# Editing a minibinder against a Streptomyces anti-sigma factor antagonist

The target was an anti-sigma factor antagonist from Streptomyces.

Target sequence: MTDVPATLHLTVHHPRPGLAIATVAGDMDTRTADTLRREASGIIEQGCPHLVLDLAQVGFCDSAGLSALIGLWHATQALGGALGLADVPDRLMRMLVLTGVDAVLPVHANAAEALTTMTHGPSTSTAAHGSITHPSAGDGSGEPTGV

Starting binder sequence: PSIASLRRALEEILEAGEDEVEAGRERFLGLLLSMDLSPEEMRELEEYIEEFYERVERKRRAAQ

A model of the two together, with the target as the first chain:
């Protein structure tokens, strides 16, 4: 008995508390979207509000896969987290851009980059020390990047 | 907010010049994220997104 056409598998690891990386293998389409929703939302709800989906082993993705990703994004938002994507297949990337969904689902070159970004963020807080003591237009040599 | 509003937003993306495509995407996204779609409406939207993707790809090839 061959089950080849309709499989999707997640392999999960937890590089830090509250964050999981799930490697998705297979297709993300109408036949598999429910499995993706169920398994990834389970990870999120069991203590990982931050989730990275590594899509390097995903073959085909359609709009049902996209729909599942939006649902997962909502699940991370409900817990104050985020959903990131890594190694996004070209077809899914085009759909994300076409619909604007890439604005809420950041795309990274790979899972290591996603982990770095989601751990640190583009900026930590306004408490980050970056205040400037004088205008840079002055004759005094400012410290444009010394902080 | 309805599935018809989402369809209109996507159609406006197709009609937009390059300078206005981002605004159209932002509007579609805003509607999409704010709406509570039933499973039937979600399936309908998924089919429309596939059709829309195909239309965009056809337009891109014709512009070559």
């Amino acid at each position: 008995m061959t089950d080849v056409p309709a499989t999707l598998h997640l392999t999960v690891h937890h590089p830090r508390p509250g964050l999981a990386i799930a490697t998705v293998a297979g297709d993300m389409d109408t036949r598999t979207a429910d499995t993706l929703r169920r398994e990834a939302s389970g990870i999120i709800e069991q203590g990982c509000p931050h989730l990275v989906l590594d899509l390097a082993q995903v073959g085909f993705c359609d709009s049902a896969g996209l729909s599942a990703l939006i649902g997962l994004w909502h699940a991370t938002q409900a817990l104050g987290g985020a959903l990131g994507l890594a190694d996004v297949p070209d077809r899914l990337m085009r759909m994300l851009v076409l619909t604007g969904v890439d604005a809420v689902l950041p795309v990274h070159a790979n899972a290591a980059e996603a982990l770095t970004t989601m751990t640190h963020g583009p900026s930590t807080s306004t408490a980050a020390h970056g205040s400037i003591t004088h205008p840079s237009a002055g004759d005094g040599s400012g410290e444009p990047t010394g902080v | 907010p309805s599935i018809a509003s989402l369809r209109r937003a996507l159609e406006e993306i197709l009609e937009a010049g390059e300078d206005e495509v981002e605004a159209g995407r932002e509007r579609f996204l805003g509607l999409l994220l704010s709406m509570d779609l039933s499973p039937e409406e979600m399936r309908e939207l998924e089919e429309y997104i596939e059709e829309f993707y195909e239309r965009v790809e056809r337009k891109r090839r014709a512009a070559q």

All structures and effects of edits were predicted by computation, and none was measured experimentally.

## Trial 1: E46→S/E57→D

E46→S/E57→D lowered predicted affinity, so the starting binder remained the parent sequence. In binder helix 3, E46 had formed a salt bridge with target R37 and lain against S63, A64 and S67. Serine reached only S63. On the same helix, D57 lost the salt bridge to target R94. Both replacements were probably too short for the original partners.

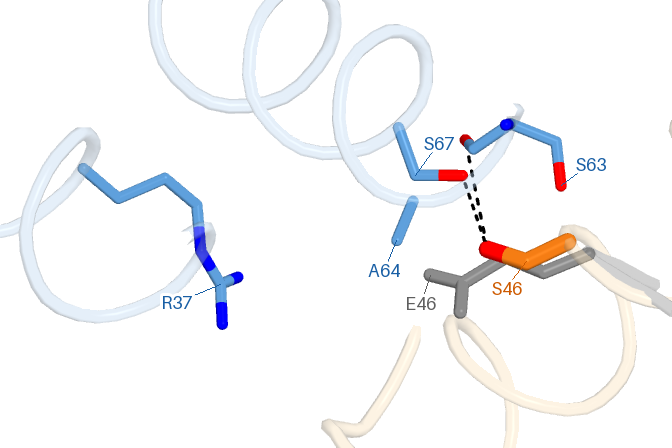
E46→S, with the old side chain in gray, the new one in orange and target R37, S63, A64 and S67 in blue. Each close-up shows one of several predicted models, with close polar atoms joined by dashes; the description keeps to bonds found in a majority of the models.

## Trial 2: L29→K/E47→F/E50→K/V56→F

L29→K/E47→F/E50→K/V56→F was predicted to destabilize the complex. In helix 2, K29 left target G100 and V101 for A103. In helix 3, K50 lost glutamate's hydrogen bonds to target S63 and its salt bridge with R91, as expected of a charge reversal. F47 found no lasting partner, while F56 still met target L98. The binder also shifted, obscuring each edit's contribution.

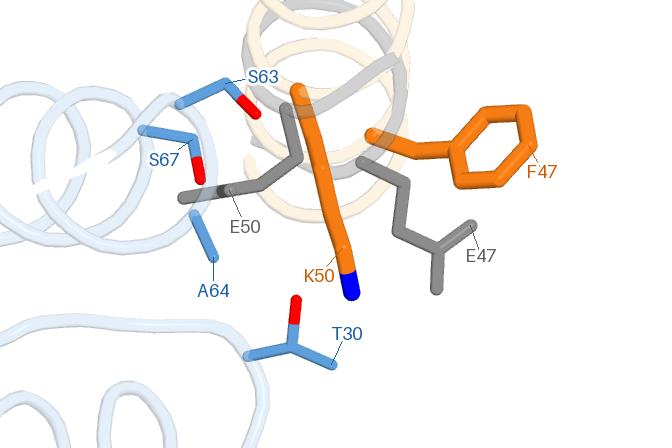
E50→K and E47→F near target T30, S63, A64 and S67, with the old binder overlaid on the new pose.

## Trial 3: L29→V/E46→K/E57→R

With L29→V/E46→K/E57→R, predicted affinity was essentially unchanged, and the parent sequence was kept. The salt bridges to target R37 and R94 disappeared, but K46 stayed against target S63 and A64, its backbone hydrogen-bonding to S63 and S67. V29 added target V104 to its contacts. Those salt bridges thus appeared dispensable here, although new contacts may have offset their loss.

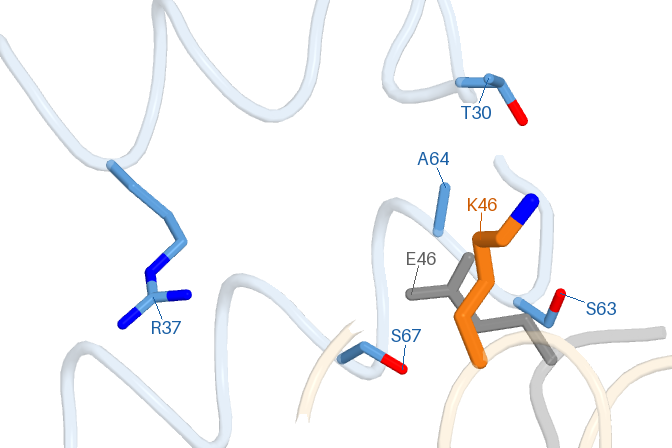
E46→K with target T30, R37, S63, A64 and S67.

## Trial 4: M42→L/E46→Y

Predicted affinity was lower after M42→L/E46→Y. In helix 3, L42 kept the contact with target S67 and added S63. Y46 abandoned glutamate's partners for target R94, M95 and L98, hydrogen-bonding to R94. The bulky ring may have been a poor match for the small, polar site around target S63.

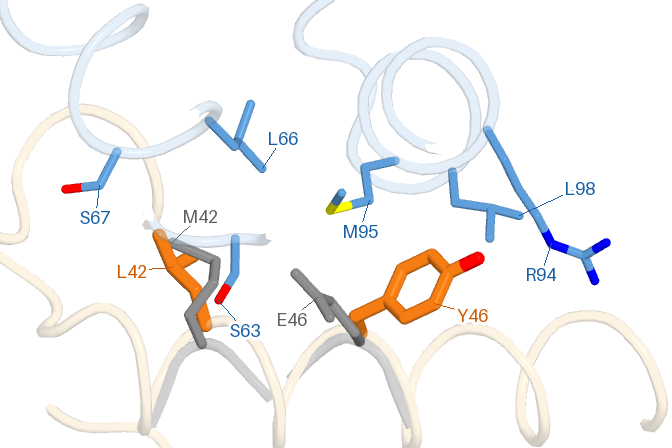
E46→Y and M42→L with target S63, L66, S67, R94, M95 and L98, the old binder superimposed on the new pose.

## Trial 5: E18→P/M42→R

E18→P/M42→R was predicted to stabilize the complex, and both edits entered the parent sequence. R42 lay against target R37 instead of S67, despite their like charges, and the backbone of binder L33 gained a hydrogen bond to target H74. P18 had no persistent target contact but may have stiffened its loop. The contacts did not clearly explain the gain.

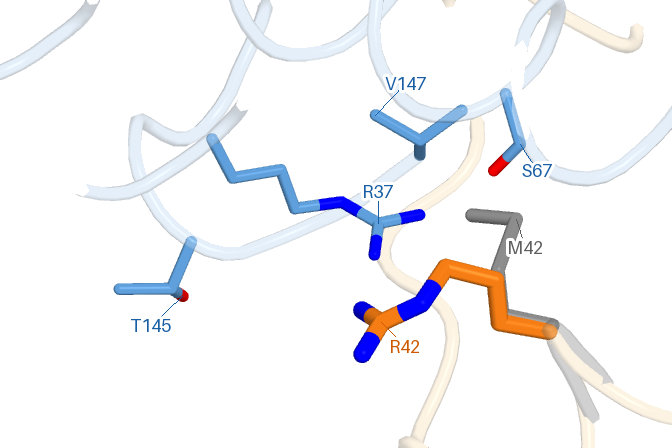
M42→R with target R37, S67, T145 and V147, the old binder overlaid on the new pose.

## Trial 6: L33→F/D36→N

The L33→F/D36→N variant had lower predicted affinity. In helix 2, F33 kept leucine's contacts with target W73 and V104 and added I70 and V101, but lost the backbone hydrogen bond to H74. Binder E54 also lost a salt bridge with target R91, while loop position 36 stayed off the interface. The larger ring may have disturbed the surrounding fit even as it covered more hydrophobic surface.

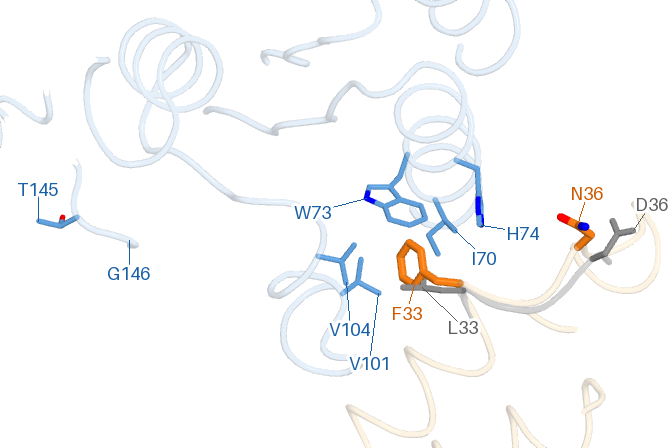
L33→F and D36→N with target I70, W73, H74, V101, V104, T145 and G146.

## Trial 7: F28→L/E46→D

F28→L/E46→D was predicted to destabilize the complex severely. L28, in helix 2, still touched target T99. D46 hydrogen-bonded to target S63 but lost R37, A64 and S67 and sat near the acidic D62. The binder moved, separating its L32 from target I70. Shorter reach and charge repulsion at position 46 were plausible causes, as was losing the ring at 28.

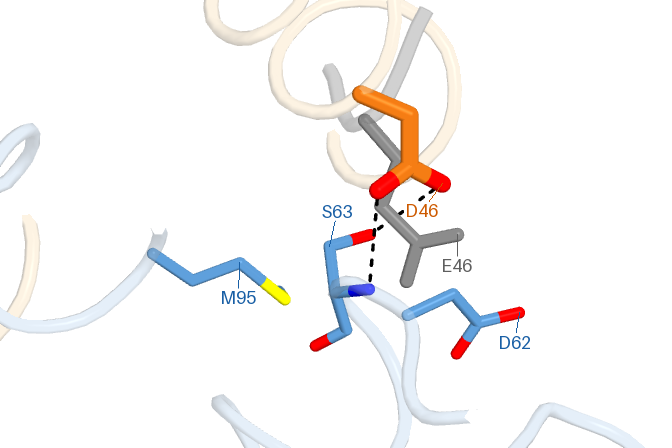
E46→D with target D62, S63 and M95, the old binder superimposed on the new pose.

## Trial 8: L33→I/I49→A

Predicted affinity was far lower with L33→I/I49→A. In the parent sequence, L33 had rested on target W73 and V104, and I49, in helix 3, on target S63. The variant could not be placed reliably, leaving its contacts unknown. Alanine may have left a cavity, and β-branched isoleucine may have fitted helix 2 less well than leucine.

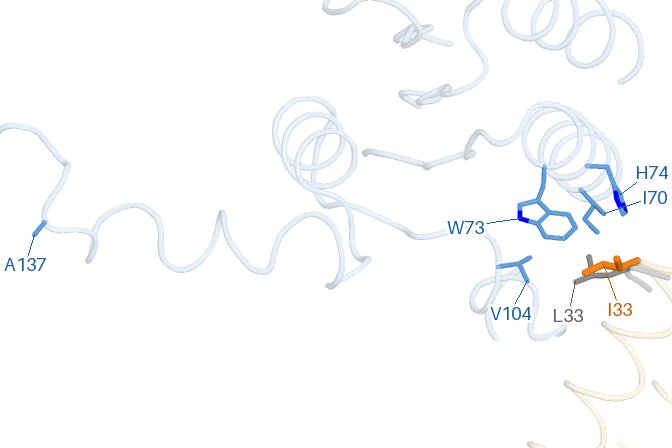
L33→I with target I70, W73, H74, V104 and A137.

## Trial 9: P39→E/E40→G/L45→F/I49→L

P39→E/E40→G/L45→F/I49→L, all in helix 3, gave higher predicted affinity and was carried forward. L49 touched target S63 as isoleucine had, E39 approached the like-charged target D34, and G40 and F45 had no regular target partners. A backbone hydrogen bond to target S63 passed from binder E46 to E50. These modest changes left the gain unexplained, although better packing within the binder was possible.

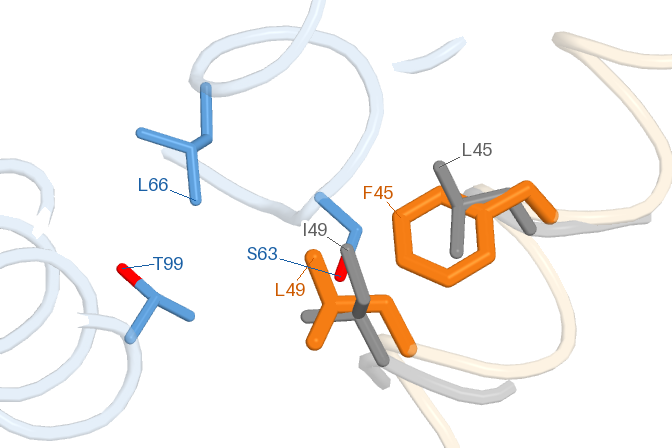
I49→L and L45→F with target S63, L66 and T99.

## Trial 10: R42→M/F45→L/L49→I

Restoring starting residues through R42→M/F45→L/L49→I lowered predicted affinity. In the current parent sequence, R42 had formed a salt bridge with target D34, which uncharged methionine exchanged for contact with S67. I49 added target L66, L45 stayed off the interface, and binder L33 lost its hydrogen bond to target H74. The lost polar interactions may have outweighed the added packing.

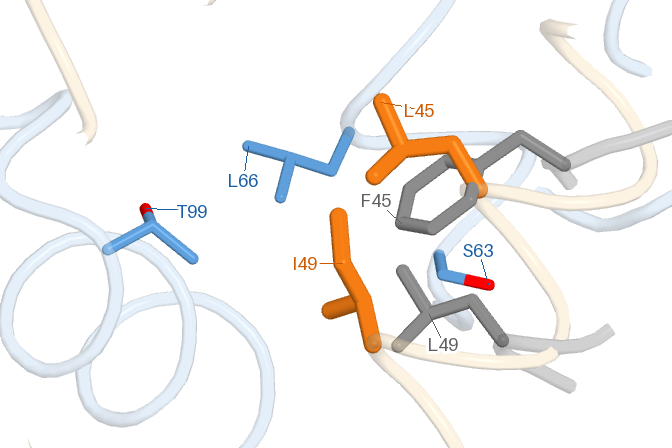
L49→I and F45→L with target S63, L66 and T99.

## Trial 11: F28→L/L49→A/E50→A/E54→R

F28→L/L49→A/E50→A/E54→R was predicted to destabilize the complex greatly, and no dependable binding arrangement emerged. The edits shrank side chains that had met target T99 and S63, removed the E50 carboxylate that had engaged target S63 and R91, and put a positive charge at a position bordering R91. Like the earlier variant with alanine at 49, this one suggested a need for bulk there without isolating it.

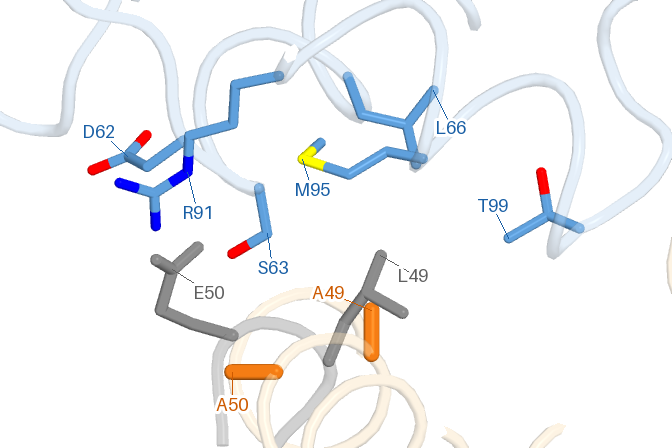
E50→A and L49→A with target D62, S63, L66, R91, M95 and T99.

## Trial 12: G30→P/L31→M/G40→E/L49→I

Much lower predicted affinity followed G30→P/L31→M/G40→E/L49→I. Positions 30, 31 and 40 had no sustained target contact before or after, and I49 still met target S63. Binder Y53 lost a hydrogen bond to target R94. The contacts hardly accounted for so large a drop, but proline, which lacks a backbone amide hydrogen, may have disrupted helix 2.

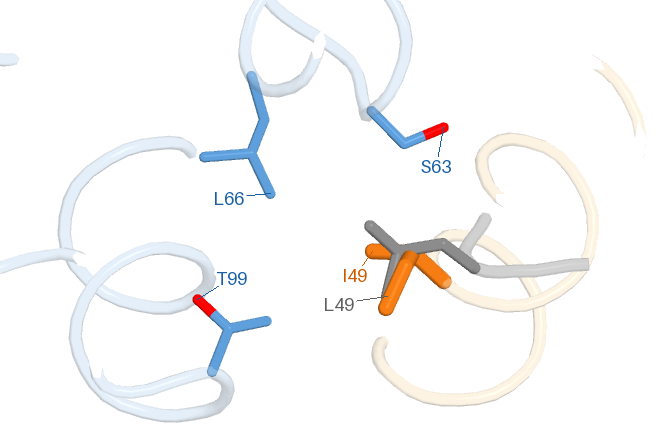
L49→I with target S63, L66 and T99.

## Trial 13: E39→P/G40→E/R42→M/L49→I

The reversions E39→P/G40→E/R42→M/L49→I were predicted to destabilize the complex strongly. P39 removed a like charge near target D34, but M42 again gave up the salt bridge to that residue for contact with target S67. I49 remained against target S63. Every return to isoleucine at 49 had fared poorly, suggesting a preference for leucine, though other edits always accompanied it.

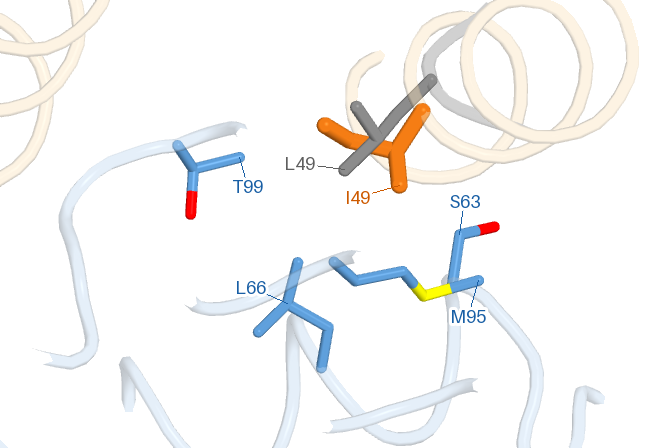
L49→I with target S63, L66, M95 and T99.

## Trial 14: A9→G/E26→R/D36→E

Predicted affinity was higher with A9→G/E26→R/D36→E, which became the parent sequence. These positions, in helix 1, helix 2 and a loop respectively, did not consistently touch the target before or after. Elsewhere, binder L49 gained contact with target T99, and the backbone hydrogen bond to target S63 returned from binder E50 to E46. The benefit was presumably indirect and could not be assigned to one edit.

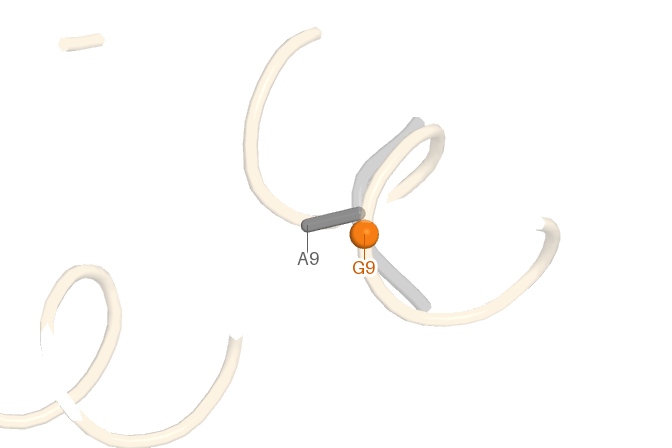
A9→G, with no target residue near enough to be drawn.

## Trial 15: G30→S/E41→A/V56→S

G30→S/E41→A/V56→S was predicted to destabilize the complex. S56, in helix 3, still touched target L98, and positions 30 and 41 remained outside the interface. No lost contact explained the result, although a small polar serine was probably a poorer partner than valine for the nonpolar L98.

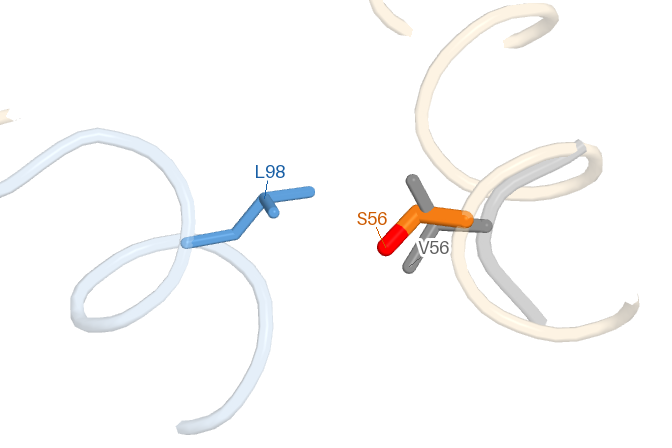
V56→S beside target L98.

## Trial 16: E50→R/E54→A/V56→A

E50→R/E54→A/V56→A sharply lowered predicted affinity. R50 formed a salt bridge with target D62 and a hydrogen bond to target T30, but lost glutamate's bonds to S63 and R91. A54 also lost its salt bridge with R91, and A56 offered target L98 less surface. Pairing with D62 apparently could not make up for these combined losses.

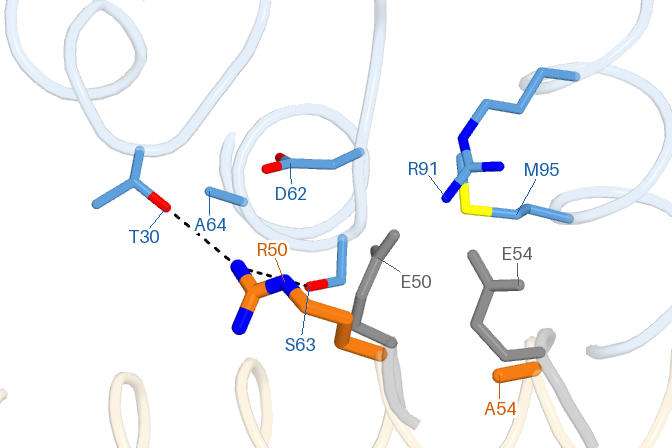
E50→R and E54→A with target T30, D62, S63, A64, R91 and M95.

## Trial 17: I3→V/G17→S

I3→V/G17→S left predicted affinity about the same and was not adopted. Neither position 3 in helix 1 nor position 17 in a loop engaged the target steadily in either design, consistent with the neutral result.

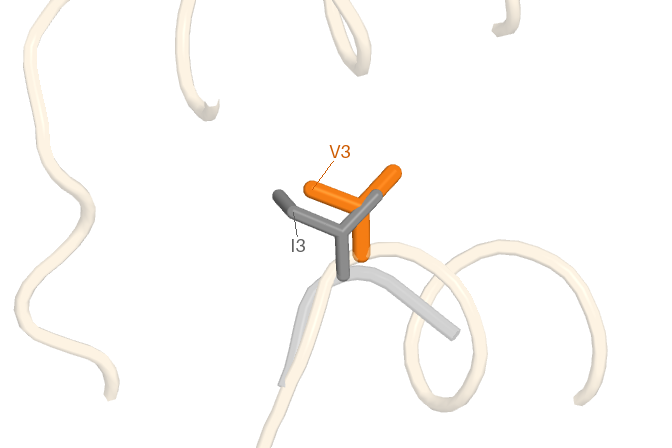
I3→V, with no target residue close enough to be shown.

## The final sequence

The best design came from trial 14 and carried A9→G/E18→P/E26→R/D36→E/P39→E/E40→G/M42→R/L45→F/I49→L. Its predicted affinity was far higher than that of the starting binder, and its interface was modelled with confidence.

Final binder sequence: PSIASLRRGLEEILEAGPDEVEAGRRRFLGLLLSMELSEGERREFEEYLEEFYERVERKRRAAQ

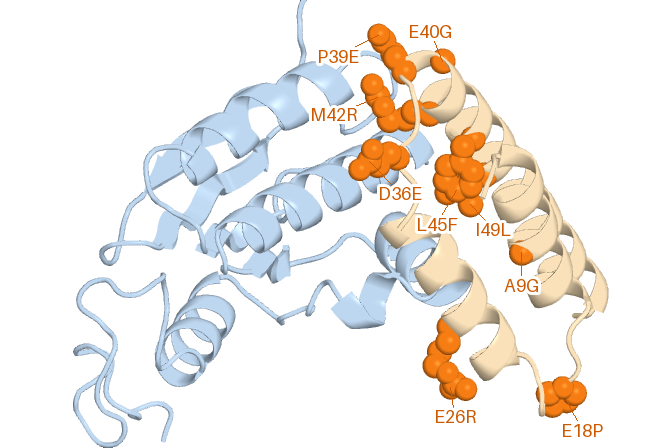
The whole final complex, with the target in pale blue, the binder in pale orange and side chains that differ from the start as orange spheres.

## What the predictions favored

The predictions favored a hydrophobic face across binder helices 2 and 3. Binder F28, L29, L32 and L33 covered target I70, W73, T99 to V101 and V104, while binder F52, Y53 and V56 met target M95 and L98. Leucine at 49 spanned target S63 and T99.

Around this face, they favored long polar side chains: glutamate at 50 for target S63 and R91, glutamate at 54 for R91, and arginine at 42 near target D34 and R37. Position 46 appeared to need reach and flexibility more than a particular charge, since the lysine variant held level while those with serine, aspartate or tyrosine did not. Every gain also included edits away from the interface, so the binder's own structure may have mattered.

With the caveat that no edit was tried alone, the predictions argued against alanine at 49, removal of the acid at 50, leucine at 28, phenylalanine or isoleucine at 33, small side chains at 56, and proline within helix 2.